The target was a transmembrane protein from Pseudomonas, or possibly one domain of it.

Target sequence: MAEEQHRIDQLIYRSHDEDTKLDYFILGATLAICAYLAQTNPYGELGINKETFLLGSLLVFASSAIYGFKRLEAKLILMYDNAKALQIRDPDTRRRKLNELNGRSIERITRLYRIRNRLLFAGLACYLATKVWAAYQNNGWIPVH

Starting binder: LLEEYEALEEEMKKLEEEYEKYYDKFMNDPDYAEYYFFAIVHLAIAMEKLREKMNKVLMKLMIEAAQSQ

Computed backbone of the complex, before any changes:
């Protein structure tokens, strides 16, 4: 009983560390991809061409990184606000403030998570489309398939 | 449930090790950078999906612990 509860408590703390570590991994991957795209982008004339869509893919990945950073920021602000709210001496006011903070922050953190992931998938799809487009454009025609 | 979460956690550690390997190769091997780019994105997506599954198992574990009290 006490050993099982202790394992569960340790697992909960470890899970928070693992979730934050994953957030940093995703941000690091997205930033590395942004650096690669910025380095290899031909930066041709803007228009209806693969160079414009490749730049668009870079901007989509950059947007994903921004929302990933905002999620990490929101988690840090929540920790700070909870620590500040715990210093409130009135127990009723303290409880009310903590409930308010956790409700709003959890919704924001979840929304930022979904937006980041949607942008990441959109960026990947856009990049793949530009690679396929570039292959067919180099042949001087667009495949019918 | 606790054993299931720990098994998923081990699988996640394996994915994280592969991620770090391909991330290092992406940064240090420009000849195959595009291949490592796709590998990194694929691993990130797989890790996100595994994390969602782990969170569901964790939620069930916490609910069972609360009901035991």
């Amino acid at each position: 009983m006490a050993e099982e509860q202790h394992r569960i408590d340790q697992l909960i703390y470890r899970s928070h560390d693992e979730d934050t570590k994953l957030d940093y991994f995703i941000l690091g991957a997205t930033l590395a991809i942004c650096a690669y795209l910025a380095q290899t982008n031909p930066y041709g004339e803007l228009g209806i061409n693969k160079e414009t869509f490749l730049l668009g893919s870079l901007l989509v990945f950059a947007s994903s990184a921004i929302y990933g950073f905002k999620r990490l920021e929101a988690k840090l602000i929540l920790m700070y606000d909870n620590a500040k709210a715990l210093q409130i001496r009135d127990p009723d006011t303290r409880r009310r403030k903590l409930n308010e903070l956790n409700g709003r922050s959890i919704e924001r953190i979840t929304r930022l998570y979904r937006i980041r992931n949607r942008l990441l998938f959109a960026g990947l799809a856009c990049y793949l489309a530009t690679k396929v487009w570039a292959a067919y454009q180099n042949n001087g025609w667009i495949p019918v398939h | 449930l606790l054993e299931e979460y720990e098994a998923l956690e081990e699988e996640m550690k394996k994915l994280e090790e592969e991620y770090e390997k391909y991330y290092d190769k992406f940064m240090n091997d420009p000849d195959y950078a595009e291949y490592y780019f796709f590998a990194i994105v694929h691993l990130a997506i797989a890790m996100e999906k595994l994390r969602e599954k782990m969170n569901k198992v964790l939620m069930k574990l916490m609910i069972e612990a609360a009901q035991s009290q």

All structures and outcomes here were predicted by computer, and none was tested experimentally.

Carrying Glu48Ile and Ala65His, both in its second helix, the binder was predicted to bind far better than the starting design. Glu48 had hydrogen-bonded to target Tyr113 and formed a salt bridge with Arg116. Isoleucine gave those up, stayed against target Ile26 and reached Asn117. Ala65 had only grazed target Ile8, whereas histidine packed against it and hydrogen-bonded to Gln5. A greasy side chain beside Ile26 and a longer reach at 65 could both have helped. This pair became the incumbent.

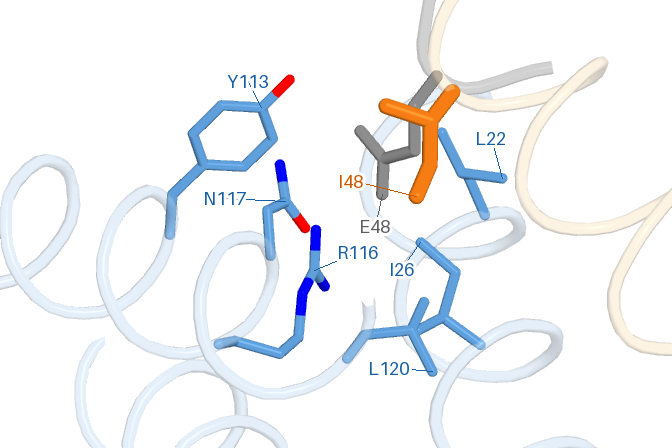
Glu48Ile near target Ile26, Tyr113, Arg116 and Asn117, with the old side chain gray, the new one orange and target residues blue. Each close-up shows one of several predicted models, with close polar atoms joined by dashes; a bond that most other predictions lack is treated as absent in the text.

Computed for Ala44Leu, in the second round: tighter binding than the incumbent. Alanine had made no lasting contact from the middle of the second helix, while leucine reached target Ile26. Covering more of that hydrophobic side chain probably explained the gain, and the mutation was kept.

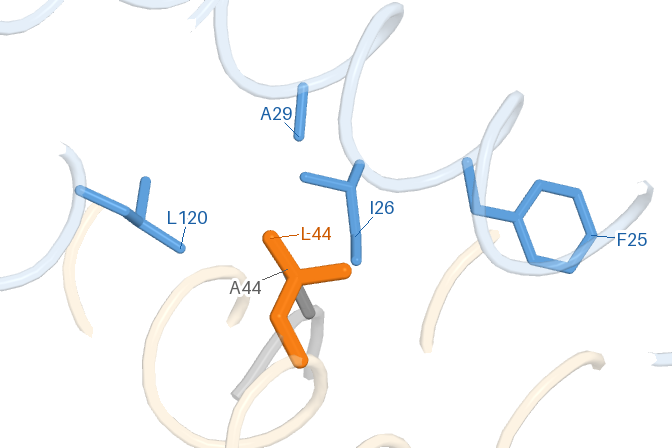
Ala44Leu with target Phe25, Ile26, Ala29 and Leu120.

The Leu2Ile and Glu20Asp variant showed essentially unchanged predicted binding. At the start of the first helix, isoleucine rested on target Arg7 and Leu11, where leucine had just brushed Leu11. Asp20 skimmed target Phe25 much as glutamate had. Both swaps preserved the chemistry of marginal contacts, and neither was retained.

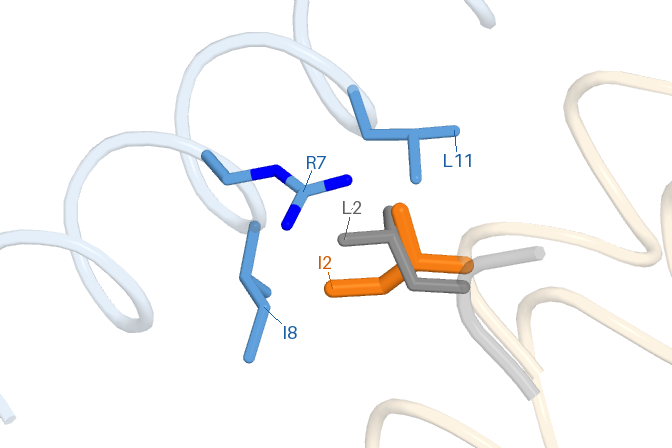
Leu2Ile beside target Arg7, Ile8 and Leu11.

If I had to sum up the prediction for Tyr5Val with Glu52Ser in a word, it'd be worse. Valine still touched target Leu11 but could not make tyrosine's hydrogen bonds to Ser15 and Glu18. The short Ser52 lost glutamate's bond to target Tyr113, and binder Arg51 also lost its salt bridge to Glu18. These polar losses may have added up, though no single one could be blamed. The incumbent stayed.

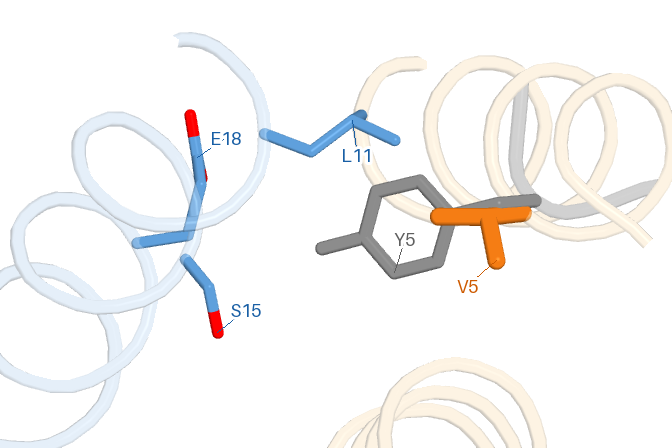
Tyr5Val facing target Leu11, Ser15 and Glu18.

Predicted affinity following Leu44Phe and Asn55Tyr turned out about the same. Phenylalanine extended the contact with target Ile26 to Phe25, Ala29 and Leu120, while Tyr55 lost asparagine's faint touch on target Ser15 and found no steady partner. Perhaps leucine already covered the useful hydrophobic surface, or the two changes offset each other. Both were dropped.

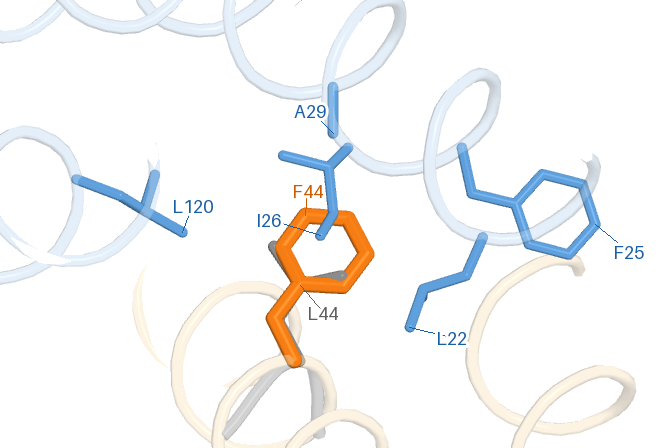
Leu44Phe among target Leu22, Phe25, Ile26, Ala29 and Leu120.

With Ala33Tyr and Ile48Tyr, the binder was modelled as far weaker than the incumbent. Tyr33, early in the second helix, lay against target Tyr36 just as alanine had. Tyr48, however, lost the packing on target Ile26 and scarcely reached Tyr113, and binder Tyr5 lost its hydrogen bonds. I suspect the ring fitted poorly at 48, although extra bulk at 33 could also have disturbed the fit. The pair was discarded.

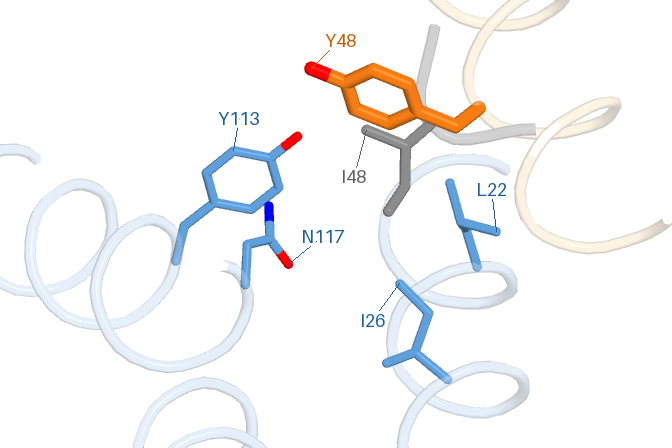
Ile48Tyr near target Leu22, Ile26, Tyr113 and Asn117.

For Tyr23Arg with Phe26Pro, the computed result was weaker binding. These aromatics, late in the binder's first helix, had covered target Gly28, Ala29, Ala32, Ile33 and Tyr36, and neither replacement held a contact. Small residues like glycine and alanine leave a shallow surface that suits a flat ring more than a charged chain. Proline may also have distorted the helix. The incumbent kept both rings.

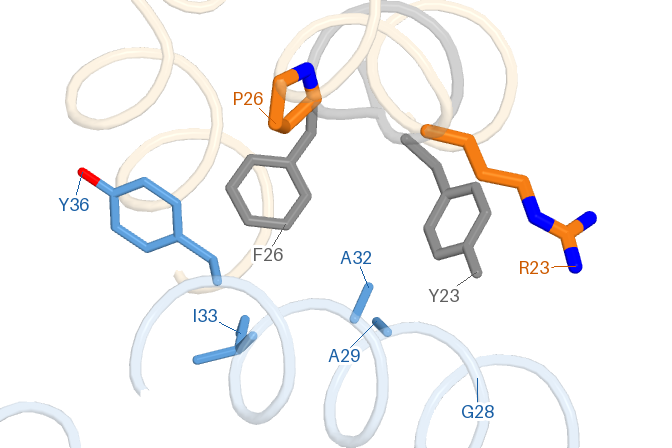
Tyr23Arg and Phe26Pro opposite target Gly28, Ala29, Ala32, Ile33 and Tyr36.

The Glu9Phe and Glu16Ile variant showed reduced binding in the prediction. These first-helix glutamates had formed salt bridges with target Arg14 and Lys21, respectively. Phe9 was left resting on target Glu18 and Ile16 on Phe25, and binder Tyr19 lost its hydrogen bonds to the target's backbone. This charged stretch seemed poorly served by two hydrophobic replacements, so the glutamates remained.

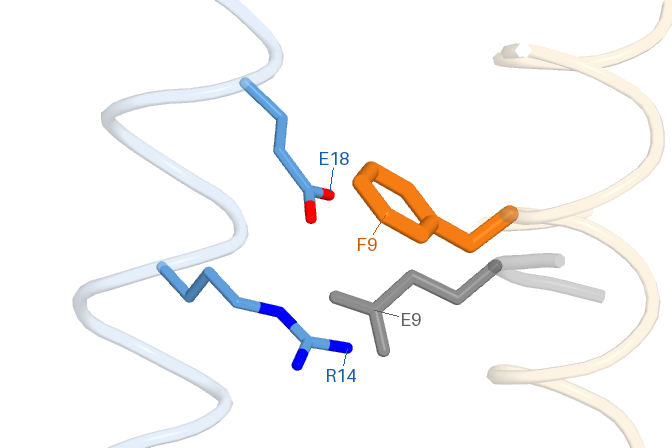
Glu9Phe beside target Arg14 and Glu18.

In a word, the prediction for Tyr5Gln with Glu20Phe was neutral. Glutamine kept the contact with target Leu11 but not the hydrogen bonds to Ser15 and Glu18. Meanwhile, Phe20 settled against target Phe25, and binder Asn55 picked up a bond to Ser15. Either the bonds from Tyr5 were dispensable or the new contacts made up for them. Neither mutation went forward.

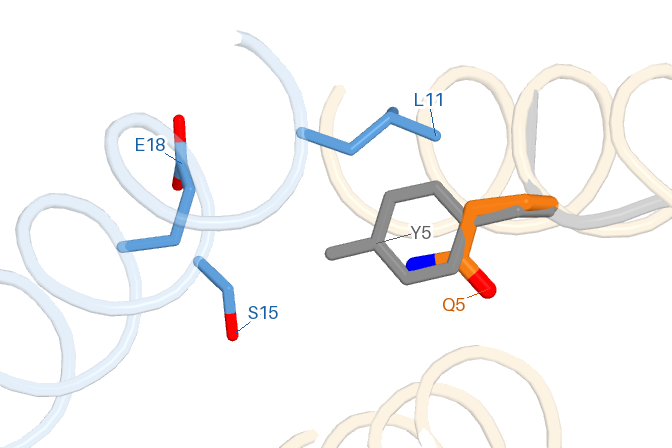
Tyr5Gln with target Leu11, Ser15 and Glu18.

After Glu9Ser and Glu52Asp, computed affinity was roughly unchanged, and the incumbent stood. Ser9 gave up the salt bridge to target Arg14, but replaced an awkward approach between like charges with a hydrogen bond to Glu18. Binder Glu6 took over Arg14, and the shorter Asp52 still bonded to target Tyr113. The bridge from position 9 therefore looked replaceable, at least with a polar residue there.

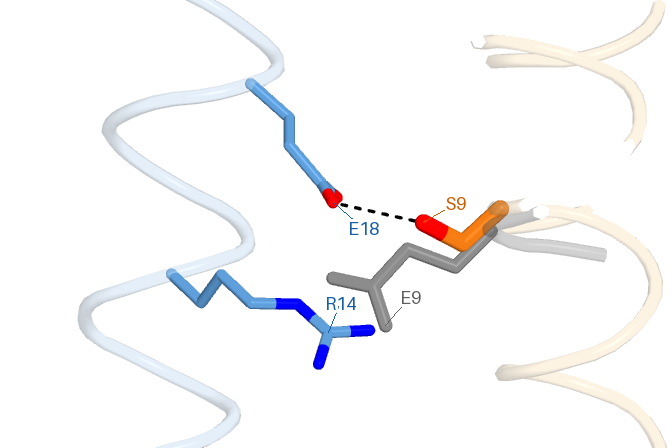
Glu9Ser next to target Arg14 and Glu18.

Carrying Val41Tyr and Leu61Tyr in its second helix, the binder was predicted to bind about as well as the incumbent. Val41 had lightly touched target Ile33 and Leu124. Tyrosine packed against Phe61, Leu120 and Leu124 and hydrogen-bonded to the target's backbone, while binder Tyr61 firmed up a glancing contact with target Leu11. Bonds from binder Tyr5 to Ser15 and His65 to Gln5 disappeared, possibly cancelling the gains. The pair was set aside.

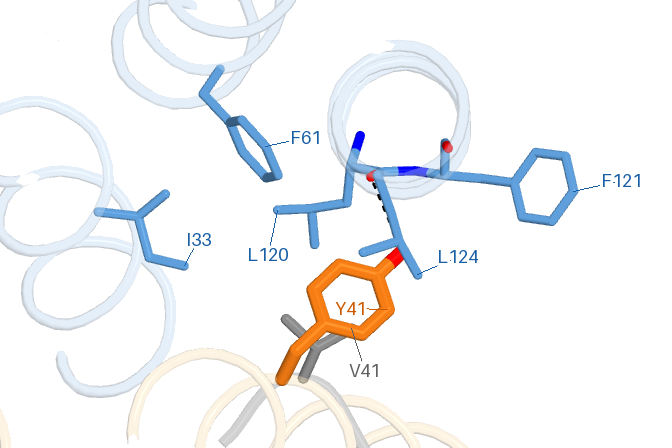
Val41Tyr among target Ile33, Phe61, Leu120, Phe121 and Leu124.

Computed for Leu2Glu with Phe37Met: tighter binding. Glu2 formed a salt bridge with target Arg7 and packed on Leu11, which leucine had hardly reached. In the second helix, Met37 kept phenylalanine's contacts with target Ile33 and Tyr127, but exchanged Phe61 and Leu124 for Tyr36. Binder Leu44 also gained target Phe25. The charge pairing was a plausible cause, as was methionine's flexibility in a hydrophobic site. Both joined the incumbent.

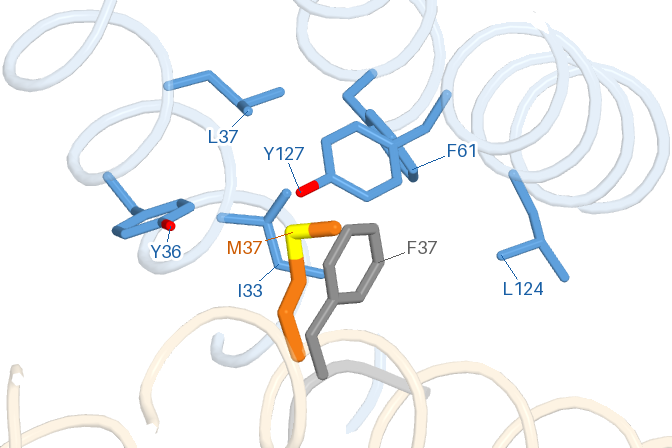
Phe37Met with target Ile33, Tyr36, Leu37, Phe61, Leu124 and Tyr127.

The Phe26Trp and Leu44Thr variant showed little change in modelled binding. Tryptophan stayed on target Ala32 but traded Ile33 and Tyr36 for Ala35. Threonine let go of target Phe25 and Leu120, yet held Ile26 and added Ala29. Every replacement for Ala44 had reached Ile26, suggesting that this contact mattered more than sheer size. The incumbent was retained.

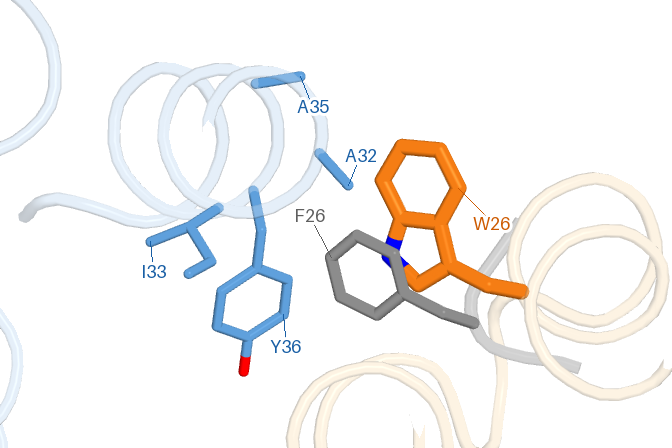
Phe26Trp against target Ala32, Ile33, Ala35 and Tyr36.

My one-word summary of the prediction for Ile45Arg with Arg51Gln would be better. Arg45 lay against target Phe121 as isoleucine had, and arginine can suit an aromatic neighbor through its long chain and positive charge. Gln51 surrendered the hydrogen bond to target Ser15 and the salt bridge to Glu18, keeping Leu22 and adding Asp19. Binder Val41 also reached Phe121. These contacts did not clearly explain the gain, but both second-helix mutations were carried forward.

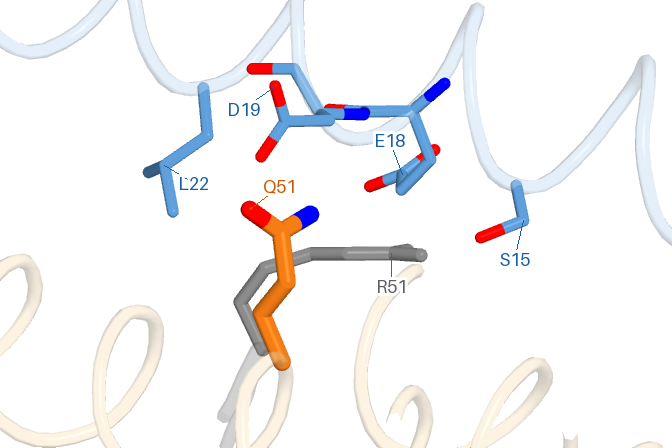
Arg51Gln near target Ser15, Glu18, Asp19 and Leu22.

Predicted affinity following Phe38Leu and Val41Ile came out about level. Leu38 only brushed target Leu124 and Leu128, which phenylalanine had covered, whereas Ile41 added target Ile33 and Phe61 to valine's contacts with Phe121 and Leu124. Packing lost at one position may have been recovered at the other. Neither was adopted.

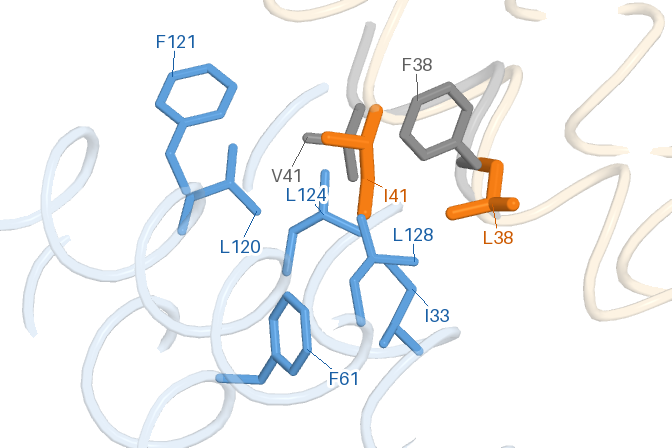
Phe38Leu and Val41Ile with target Ile33, Phe61, Leu120, Phe121, Leu124 and Leu128.

Carrying Tyr23Phe, the binder was essentially unchanged in predicted binding. Phenylalanine covered target Gly28, Ala29 and Ala32 just as tyrosine had, suggesting that the ring did the work and the hydroxyl added little. Tyr23 stayed.

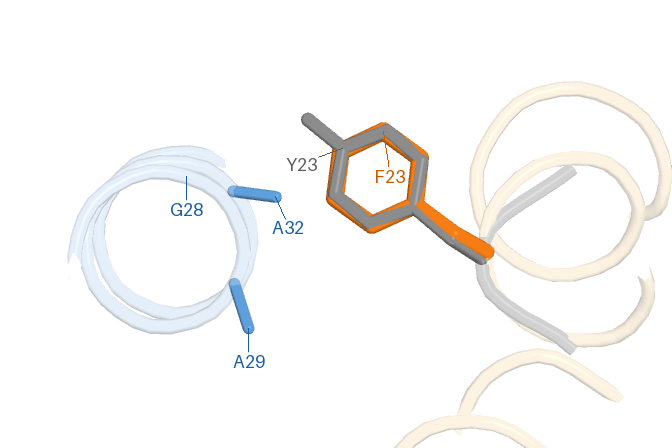
Tyr23Phe over target Gly28, Ala29 and Ala32.

The best design overall came from round fourteen and carried Leu2Glu, Phe37Met, Ala44Leu, Ile45Arg, Glu48Ile, Arg51Gln and Ala65His. It was predicted to bind far better than the start, with a confidently modelled interface.

Final binder: LEEEYEALEEEMKKLEEEYEKYYDKFMNDPDYAEYYMFAIVHLLRAMIKLQEKMNKVLMKLMIEHAQSQ

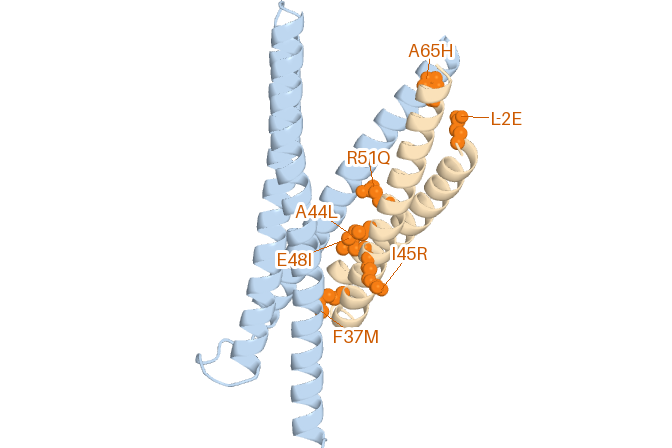
The final complex, with the target pale blue, the binder pale orange and the side chains that differ from the start as orange spheres.

For this target, the predictions favored a hydrophobic center built around its Ile26. That meant a side chain at binder position 44 able to reach it, with leucine the only individually demonstrated gain, and isoleucine at 48. They also favored aromatic rings at binder 23 and 26 over the target's Gly28 to Tyr36 stretch, and hydrophobic residues at 37, 38 and 41 facing target Ile33 and Phe121 through Leu128. Arg45 and Gln51 were favored as a pair.

Around that center, the predictions favored polar partners: binder glutamates at 2 and 16 for target Arg7 and Lys21, a polar residue at 9, an acid at 52 for Tyr113, and histidine at 65 for Gln5. The combinations they disfavored were tyrosines at 33 and 48, arginine and proline at 23 and 26, hydrophobic residues at 9 and 16, and short side chains at 5 and 52. Extra bulk at 41 or 44, tested only alongside other mutations, brought no predicted benefit.